Mutating a nanobody against a Flavobacteriaceae DUF5655 domain-containing protein

Target, a DUF5655 domain-containing protein from Flavobacteriaceae (possibly one domain of it): MKPAENYILDQPEPYKSILMHLQILIESTFPEVDLQFKWNIPFYYLEQKPFCYLNPSKKKGYVDVAFWASAHLTKYNEHLISENRKVVKSLRYYKLEDINEEILLTVLKEAHQLKGKGFYKKKD

Starting nanobody, numbered sequentially along the chain: EVQLVESGGGLVQPGRSLTLSCAASGFAVSLNEMGWYRQAPGKQRELVAAIIEEETLYADSVKGRFTISRDNAKNSIYLQMNSLRPEDTALYYCAASLNVRGPYYWGQGTQVTVSS

All structures and effects on binding described here were computed, and none was measured.

The first mutant was E55F + V100Y + R101F. In the binder's CDR2, Glu55 had lain against target Gly118, Phe119 and Tyr120, hydrogen-bonding to the Phe119 backbone. In CDR3, Val100 had touched target Trp39 and Tyr53, and Arg101 target Trp39 and Ile41. The mutant ranked lower than the starting design. It could not be placed reliably, perhaps because the added rings crowded the interface.

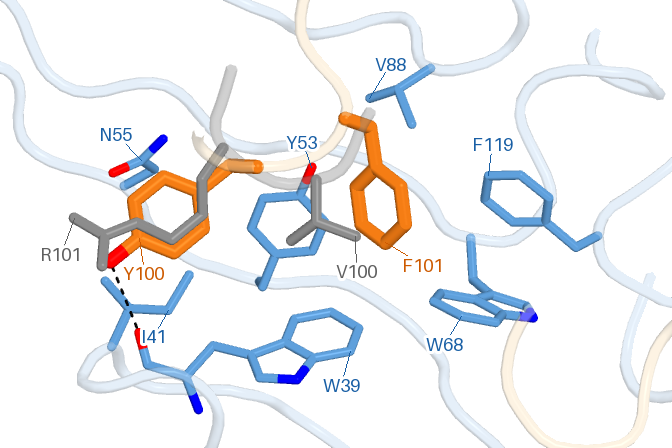
V100Y + R101F near target Trp39, Ile41 and Tyr53, with old side chains gray, new ones orange and target residues blue. Each close-up shows one of several predicted models, with close polar atoms joined by dashes; some don't hold up in repeat predictions, and the text doesn't count them.

N32I + E55F + N99W changed Glu55 again, along with binder Asn32, which had grazed target Trp39, and binder Asn99, loosely beside target Tyr53 and the Arg85 to Val88 loop. Predicted binding was far worse, with no dependable pose. Losing the Glu55 hydrogen bond was one possible cause.

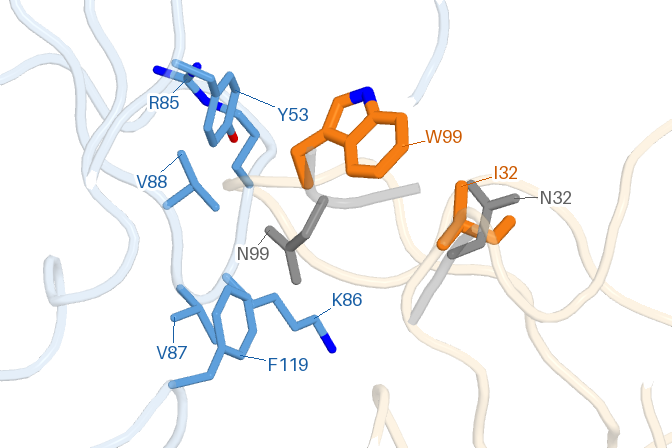
N32I + N99W laid onto the earlier pose, near target Tyr53, Arg85 and Val88.

In E33M + Y104L, the binder gave up CDR1 Glu33, which had hydrogen-bonded to target Tyr120, and CDR3 Tyr104, which had rested on target Lys86. This mutant ranked far below the start. Its placement was uncertain, though methionine's inability to replace a carboxylate's hydrogen bond offered a plausible reason.

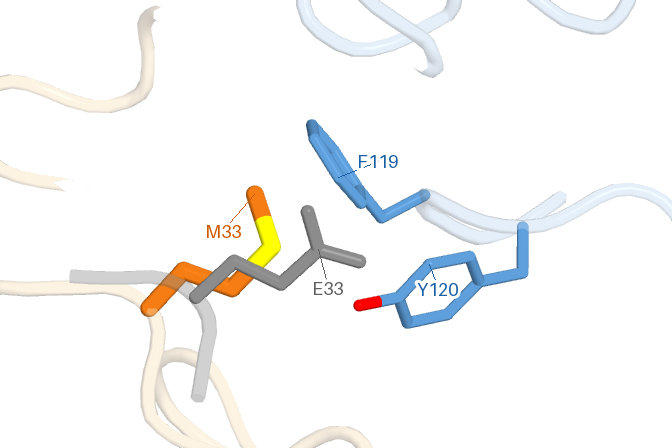
E33M beside target Phe119 and Tyr120.

E33Y + N99D + V100F altered the binder's partner for target Tyr120, its lightly engaged Asn99, and the valine against target Trp39 and Tyr53. It was predicted to bind far more weakly than the start. No trustworthy complex emerged, and either new ring might have been too large for its site.

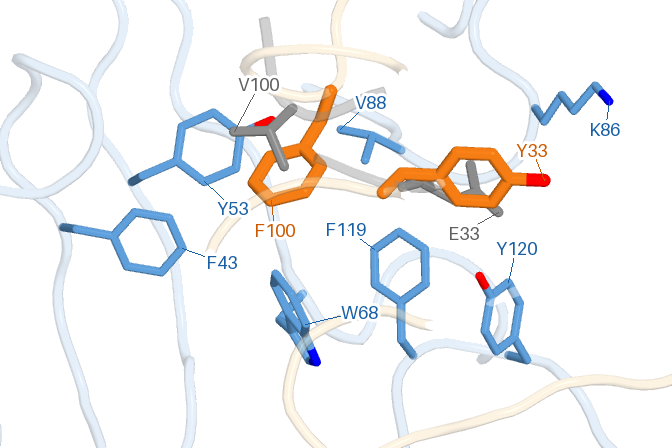
E33Y + V100F among target Tyr53, Trp68, Phe119 and Tyr120.

S30A + N32S + T56V came next. Binder Ser30 had made no lasting contact, while Asn32 had brushed target Trp39 and Thr56 target Tyr120. The ranking hardly moved, and the starting design was kept. Ala30 skimmed target Trp39, Val56 remained near target Tyr120, and Ser32 had no steady partner, suggesting that these edge positions contributed little.

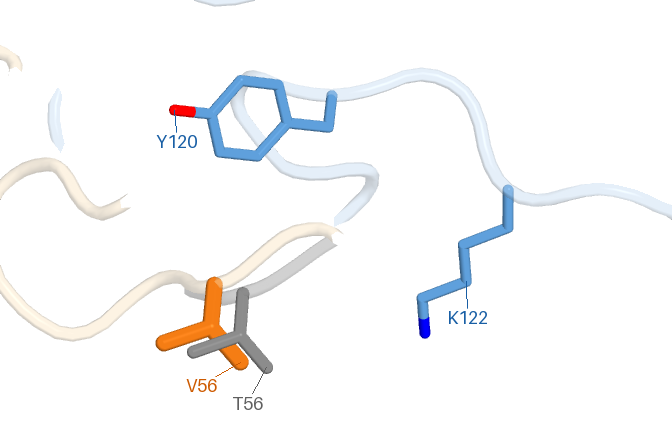
T56V beside target Tyr120 and Lys122.

A50N + E55K replaced two CDR2 residues that had both leaned on target Tyr120. The mutant ranked far lower, and its pose was unresolved. Lysine reversed the charge near target Lys121 and Lys122, which may have repelled it, while asparagine may have been too big for the alanine's space.

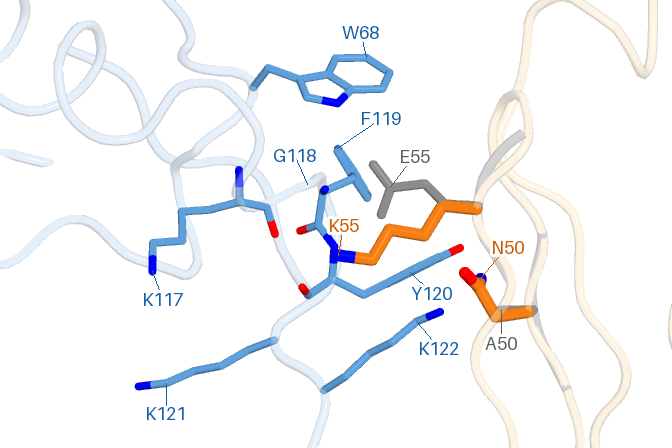
A50N + E55K laid onto the earlier pose, near target Phe119, Tyr120, Lys121 and Lys122.

L57W + R101L changed binder Leu57, which had touched target Tyr120, and binder Arg101, which had hydrogen-bonded to the target's Trp39 backbone. Predicted binding stayed about level, so neither mutation was kept. Trp57 still met target Tyr120, and Leu101 settled among target Tyr53, Asn55, Ala66, Arg85 and Val88. Binder Leu47 took over from Tyr104 against target Lys86. The new packing apparently only balanced what was lost.

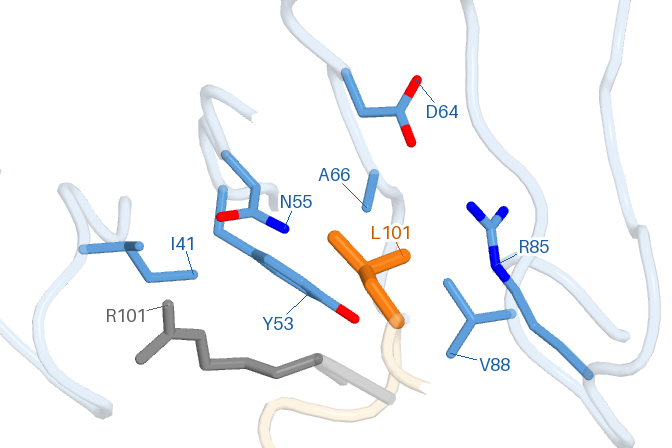
R101L among target Tyr53, Asn55, Ala66, Arg85 and Val88.

S30Y + V100I enlarged the binder's free Ser30 and its Val100, whose backbone had bonded to target Tyr53. The mutant ranked about even with the start and was set aside. Ile100 covered target Trp39 and Tyr53 without that bond, Tyr30 only grazed target Trp39, and binder Tyr37 reached target Lys86. A little more hydrophobic bulk seemed to offer no net gain.

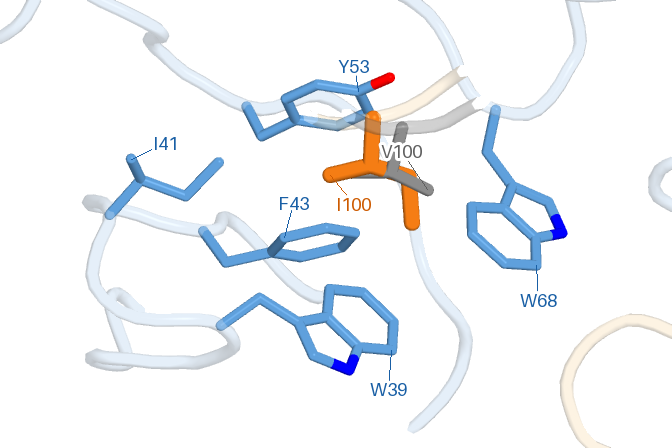
V100I near target Trp39, Phe43 and Tyr53.

L31S + R101G shortened two binder residues that had each touched and hydrogen-bonded to target Trp39. It was predicted to bind better and became the best design so far. Ser31 stayed against target Trp39, and the Gly101 backbone bonded to target Arg85. Binder Glu53 now also met target Trp39, and binder Glu55 gained a hydrogen bond to target Trp68. Smaller residues may have let the loops seat more closely, though neither mutation was tested alone.

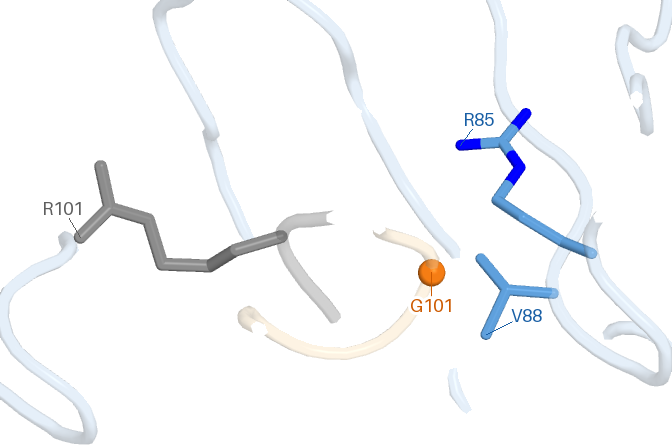
R101G near target Arg85 and Val88, with the earlier binder laid onto the mutant's pose.

On that background, I52M + L57V changed binder Ile52, which had nestled among target Trp39, Trp68, Phe119 and Tyr120, and binder Leu57, beside target Tyr120. The rank was essentially unchanged, and the pair was not adopted. Both new residues kept their predecessors' partners, although the bond from binder Glu55 to target Trp68 disappeared. Both sites seemed to tolerate another nonaromatic hydrophobic side chain.

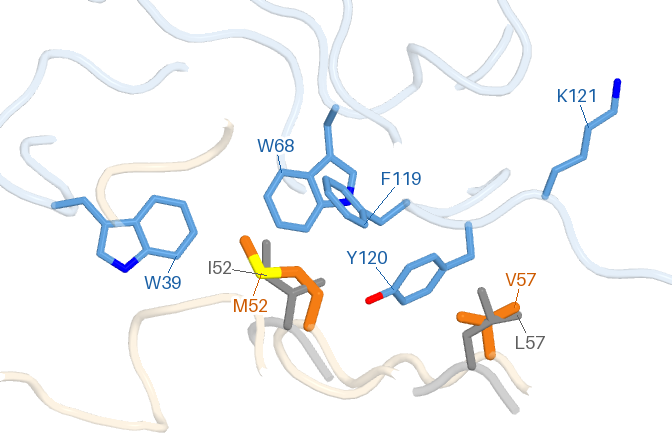
I52M + L57V with target Trp39, Trp68, Phe119 and Tyr120.

E53F + V100W replaced binder Glu53, which had formed a salt bridge with target Lys38, and the valine beside target Trp39 and Tyr53. The prediction was for weaker binding than the best design so far. Both rings reached target Pro50 and Trp68, and Trp100 also met target Phe43 and Tyr53. This packing probably failed to repay the loss of the salt bridge and of hydrogen bonds to target Tyr53 and Trp68.

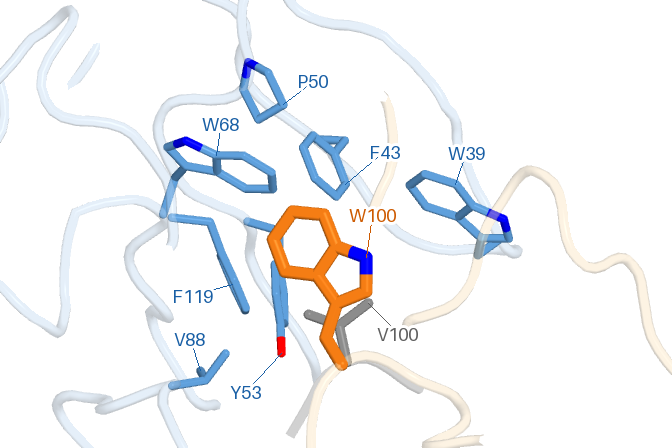
V100W among target Phe43, Pro50, Tyr53 and Trp68.

In E33F + N99T + G101P, the binder's old glutamate had bonded to target Tyr120, its asparagine had brushed target Asn55, and its glycine backbone had bonded to target Arg85. The mutant ranked far lower and had no reliable pose. Phenylalanine could not supply the glutamate's bond, and proline may have restricted CDR3 unfavorably.

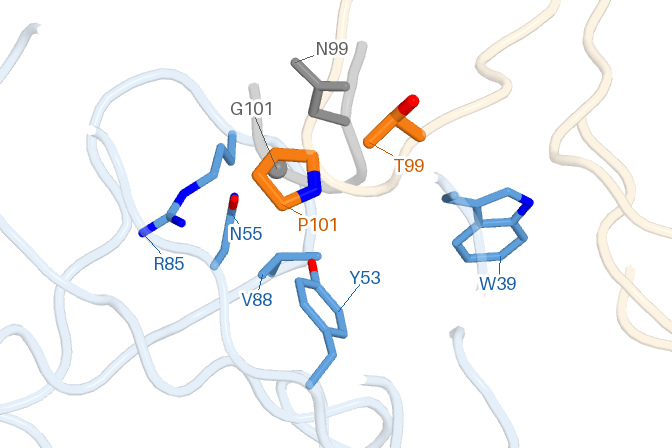
N99T + G101P near target Tyr53, Asn55 and Arg85.

E33N + T56I + Y104R changed the binder's contacts with target Tyr120, Lys122 (through the Thr56 backbone) and Lys86, respectively. Much weaker binding was predicted, and the geometry remained uncertain. Every mutant lacking Glu33 had fared badly, hinting that its reach and charge mattered, although other mutations always accompanied its loss.

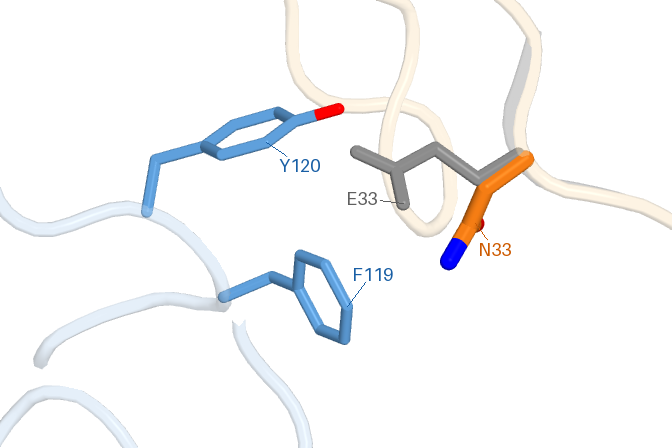
E33N laid onto the earlier pose, beside target Phe119 and Tyr120.

I52Y + E53V exchanged the binder's isoleucine in the target's aromatic cluster and its glutamate paired with target Lys38. This pair ranked far below the best design so far. No convincing arrangement was found. Tyrosine may have overfilled the cluster, and valine could not form the salt bridge.

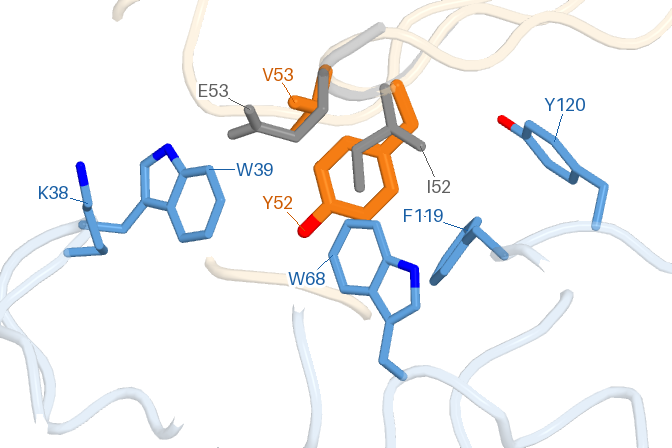
I52Y + E53V near target Lys38, Trp39, Trp68 and Phe119.

I52M + L57V + V100D combined the earlier pair near target Tyr120 with a change to binder Val100, which had lain against target Trp39 and Tyr53. It was predicted to bind far more tightly and became the best design so far. Asp100 hydrogen-bonded to target Asn55 and, through backbone, to target Lys60 and Tyr62. Binder Glu53 gained a bond to target Trp39, and binder Ser97 one to the target's Lys86 backbone. Since the pair alone had been neutral, V100D evidently made the difference in this background, probably by shifting CDR3 toward polar partners near a positive lysine.

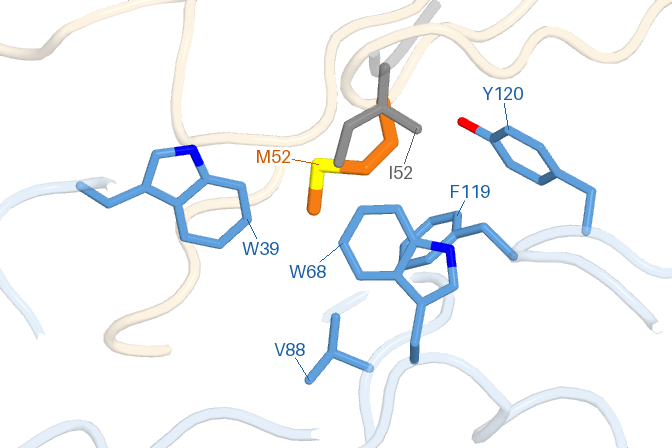
I52M among target Trp39, Trp68, Phe119 and Tyr120.

From that design, S30R + M52F changed binder Ser30, at the fringe of target Trp39, and binder Met52, within the aromatic cluster. The ranking fell steeply. Arg30 found no stable partner, and Phe52 kept the methionine's neighbors, but the pose moved, breaking the bonds from binder Ile51 to target Tyr120 and binder Ser97 to target Lys86. A rigid ring may have fitted less well than methionine, though the arginine could also have contributed.

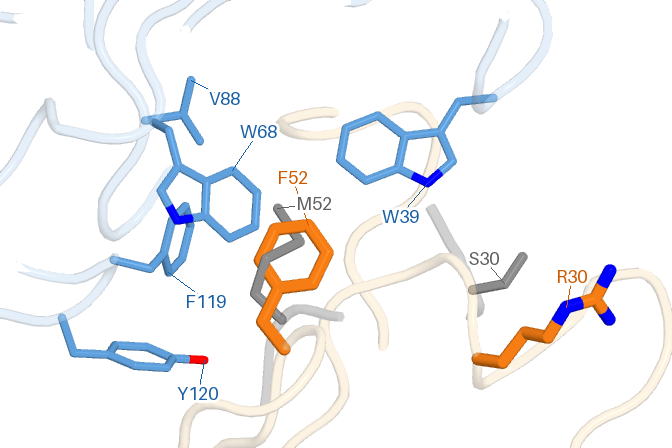
S30R + M52F with target Trp39, Trp68, Phe119 and Tyr120.

E55I + N99Y replaced binder Glu55, bonded to target Trp68 and Phe119, and binder Asn99, by now bonded to target Tyr53 and Arg85. The mutant was predicted to bind far worse and could not be positioned with confidence. Both substitutions plausibly disrupted those hydrogen bonds.

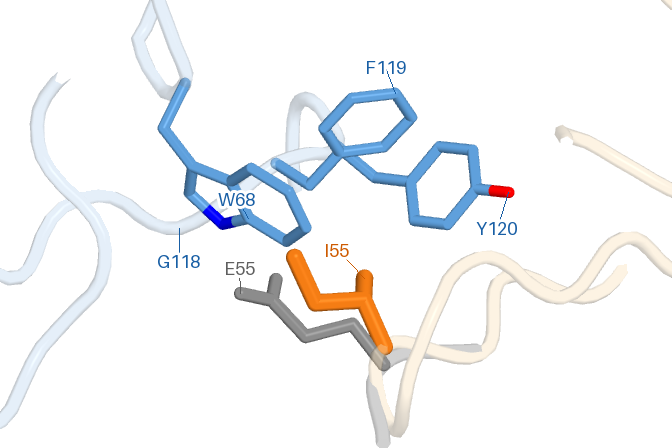
E55I laid onto the earlier pose, near target Trp68, Gly118, Phe119 and Tyr120.

In S30L + D100Q + G101D, binder Ser30 had skimmed target Trp39, Asp100 had bonded to target Asn55, Lys60 and Tyr62, and Gly101 had sat loosely by target Lys60, Glu83 and Arg85. The result ranked far lower. In a displaced pose, Leu30 had no steady contact, Gln100 lay on target Trp39 and Tyr53, and Asp101 came close to target Asp64. Lost hydrogen bonds and repulsion between the acids were the likely costs.

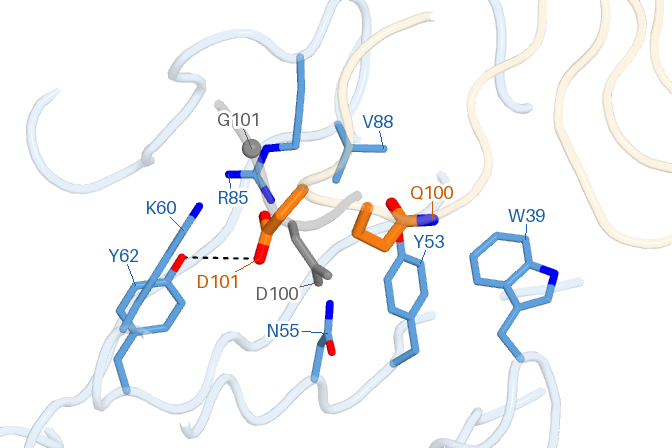
D100Q + G101D near target Trp39, Tyr53, Asn55, Lys60 and Tyr62.

M52Y + T56F + G101Y put rings in place of the binder's methionine in the aromatic cluster, its threonine bordering target Tyr120, and its glycine near target Arg85. Binding was predicted to be much weaker. Without a credible pose, contacts could not explain the drop, although crowding was possible.

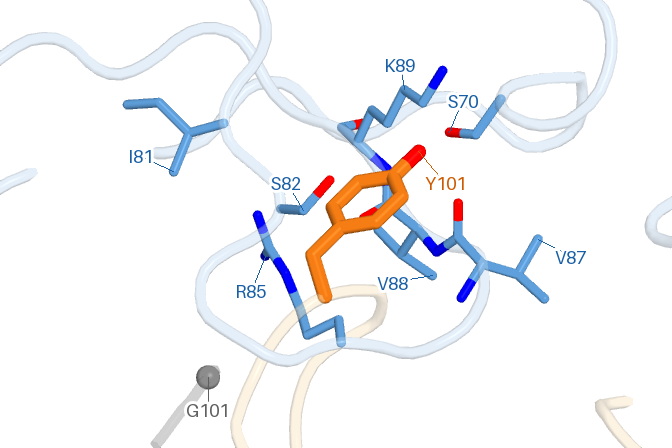
G101Y laid onto the earlier pose, near target Ile81, Ser82, Arg85 and Val88.

The best design overall carried L31S + I52M + L57V + V100D + R101G and ranked far above the start, with a confidently predicted interface: EVQLVESGGGLVQPGRSLTLSCAASGFAVSSNEMGWYRQAPGKQRELVAAIMEEETVYADSVKGRFTISRDNAKNSIYLQMNSLRPEDTALYYCAASLNDGGPYYWGQGTQVTVSS

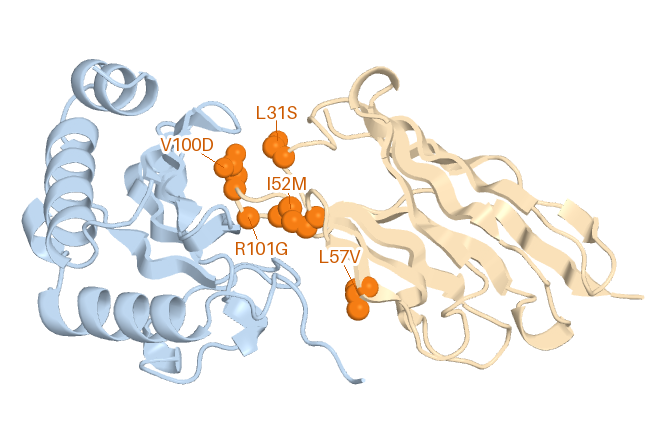
The whole final complex, with the target pale blue, the binder pale orange and side chains that differ from the start as orange spheres.

The predictions favored a hydrophobic center surrounded by polar contacts. At binder position 52, methionine or isoleucine suited the cluster of target Trp39, Trp68, Phe119 and Tyr120, with binder Ala50 and a hydrophobic residue at 57 flanking that tyrosine. Around this center they favored the binder's glutamates: Glu33 for target Tyr120, Glu53 for target Lys38 and Trp39, and Glu55 for target Trp68 and the Phe119 backbone.

In CDR3, the clearest preference was for aspartate at 100, facing target Asn55, Lys60 and Tyr62. It was accompanied by binder Asn99 bonding to target Tyr53 and Arg85, binder Ser97 and Tyr104 at target Lys86, and small residues at binder positions 31 and 101. The predictions disfavored mutants that replaced those glutamates or Asn99, put aromatic rings at 52, 100 or 101, or set an acid at 101 near target Asp64, though each of these cautions rested on mutations made in combination.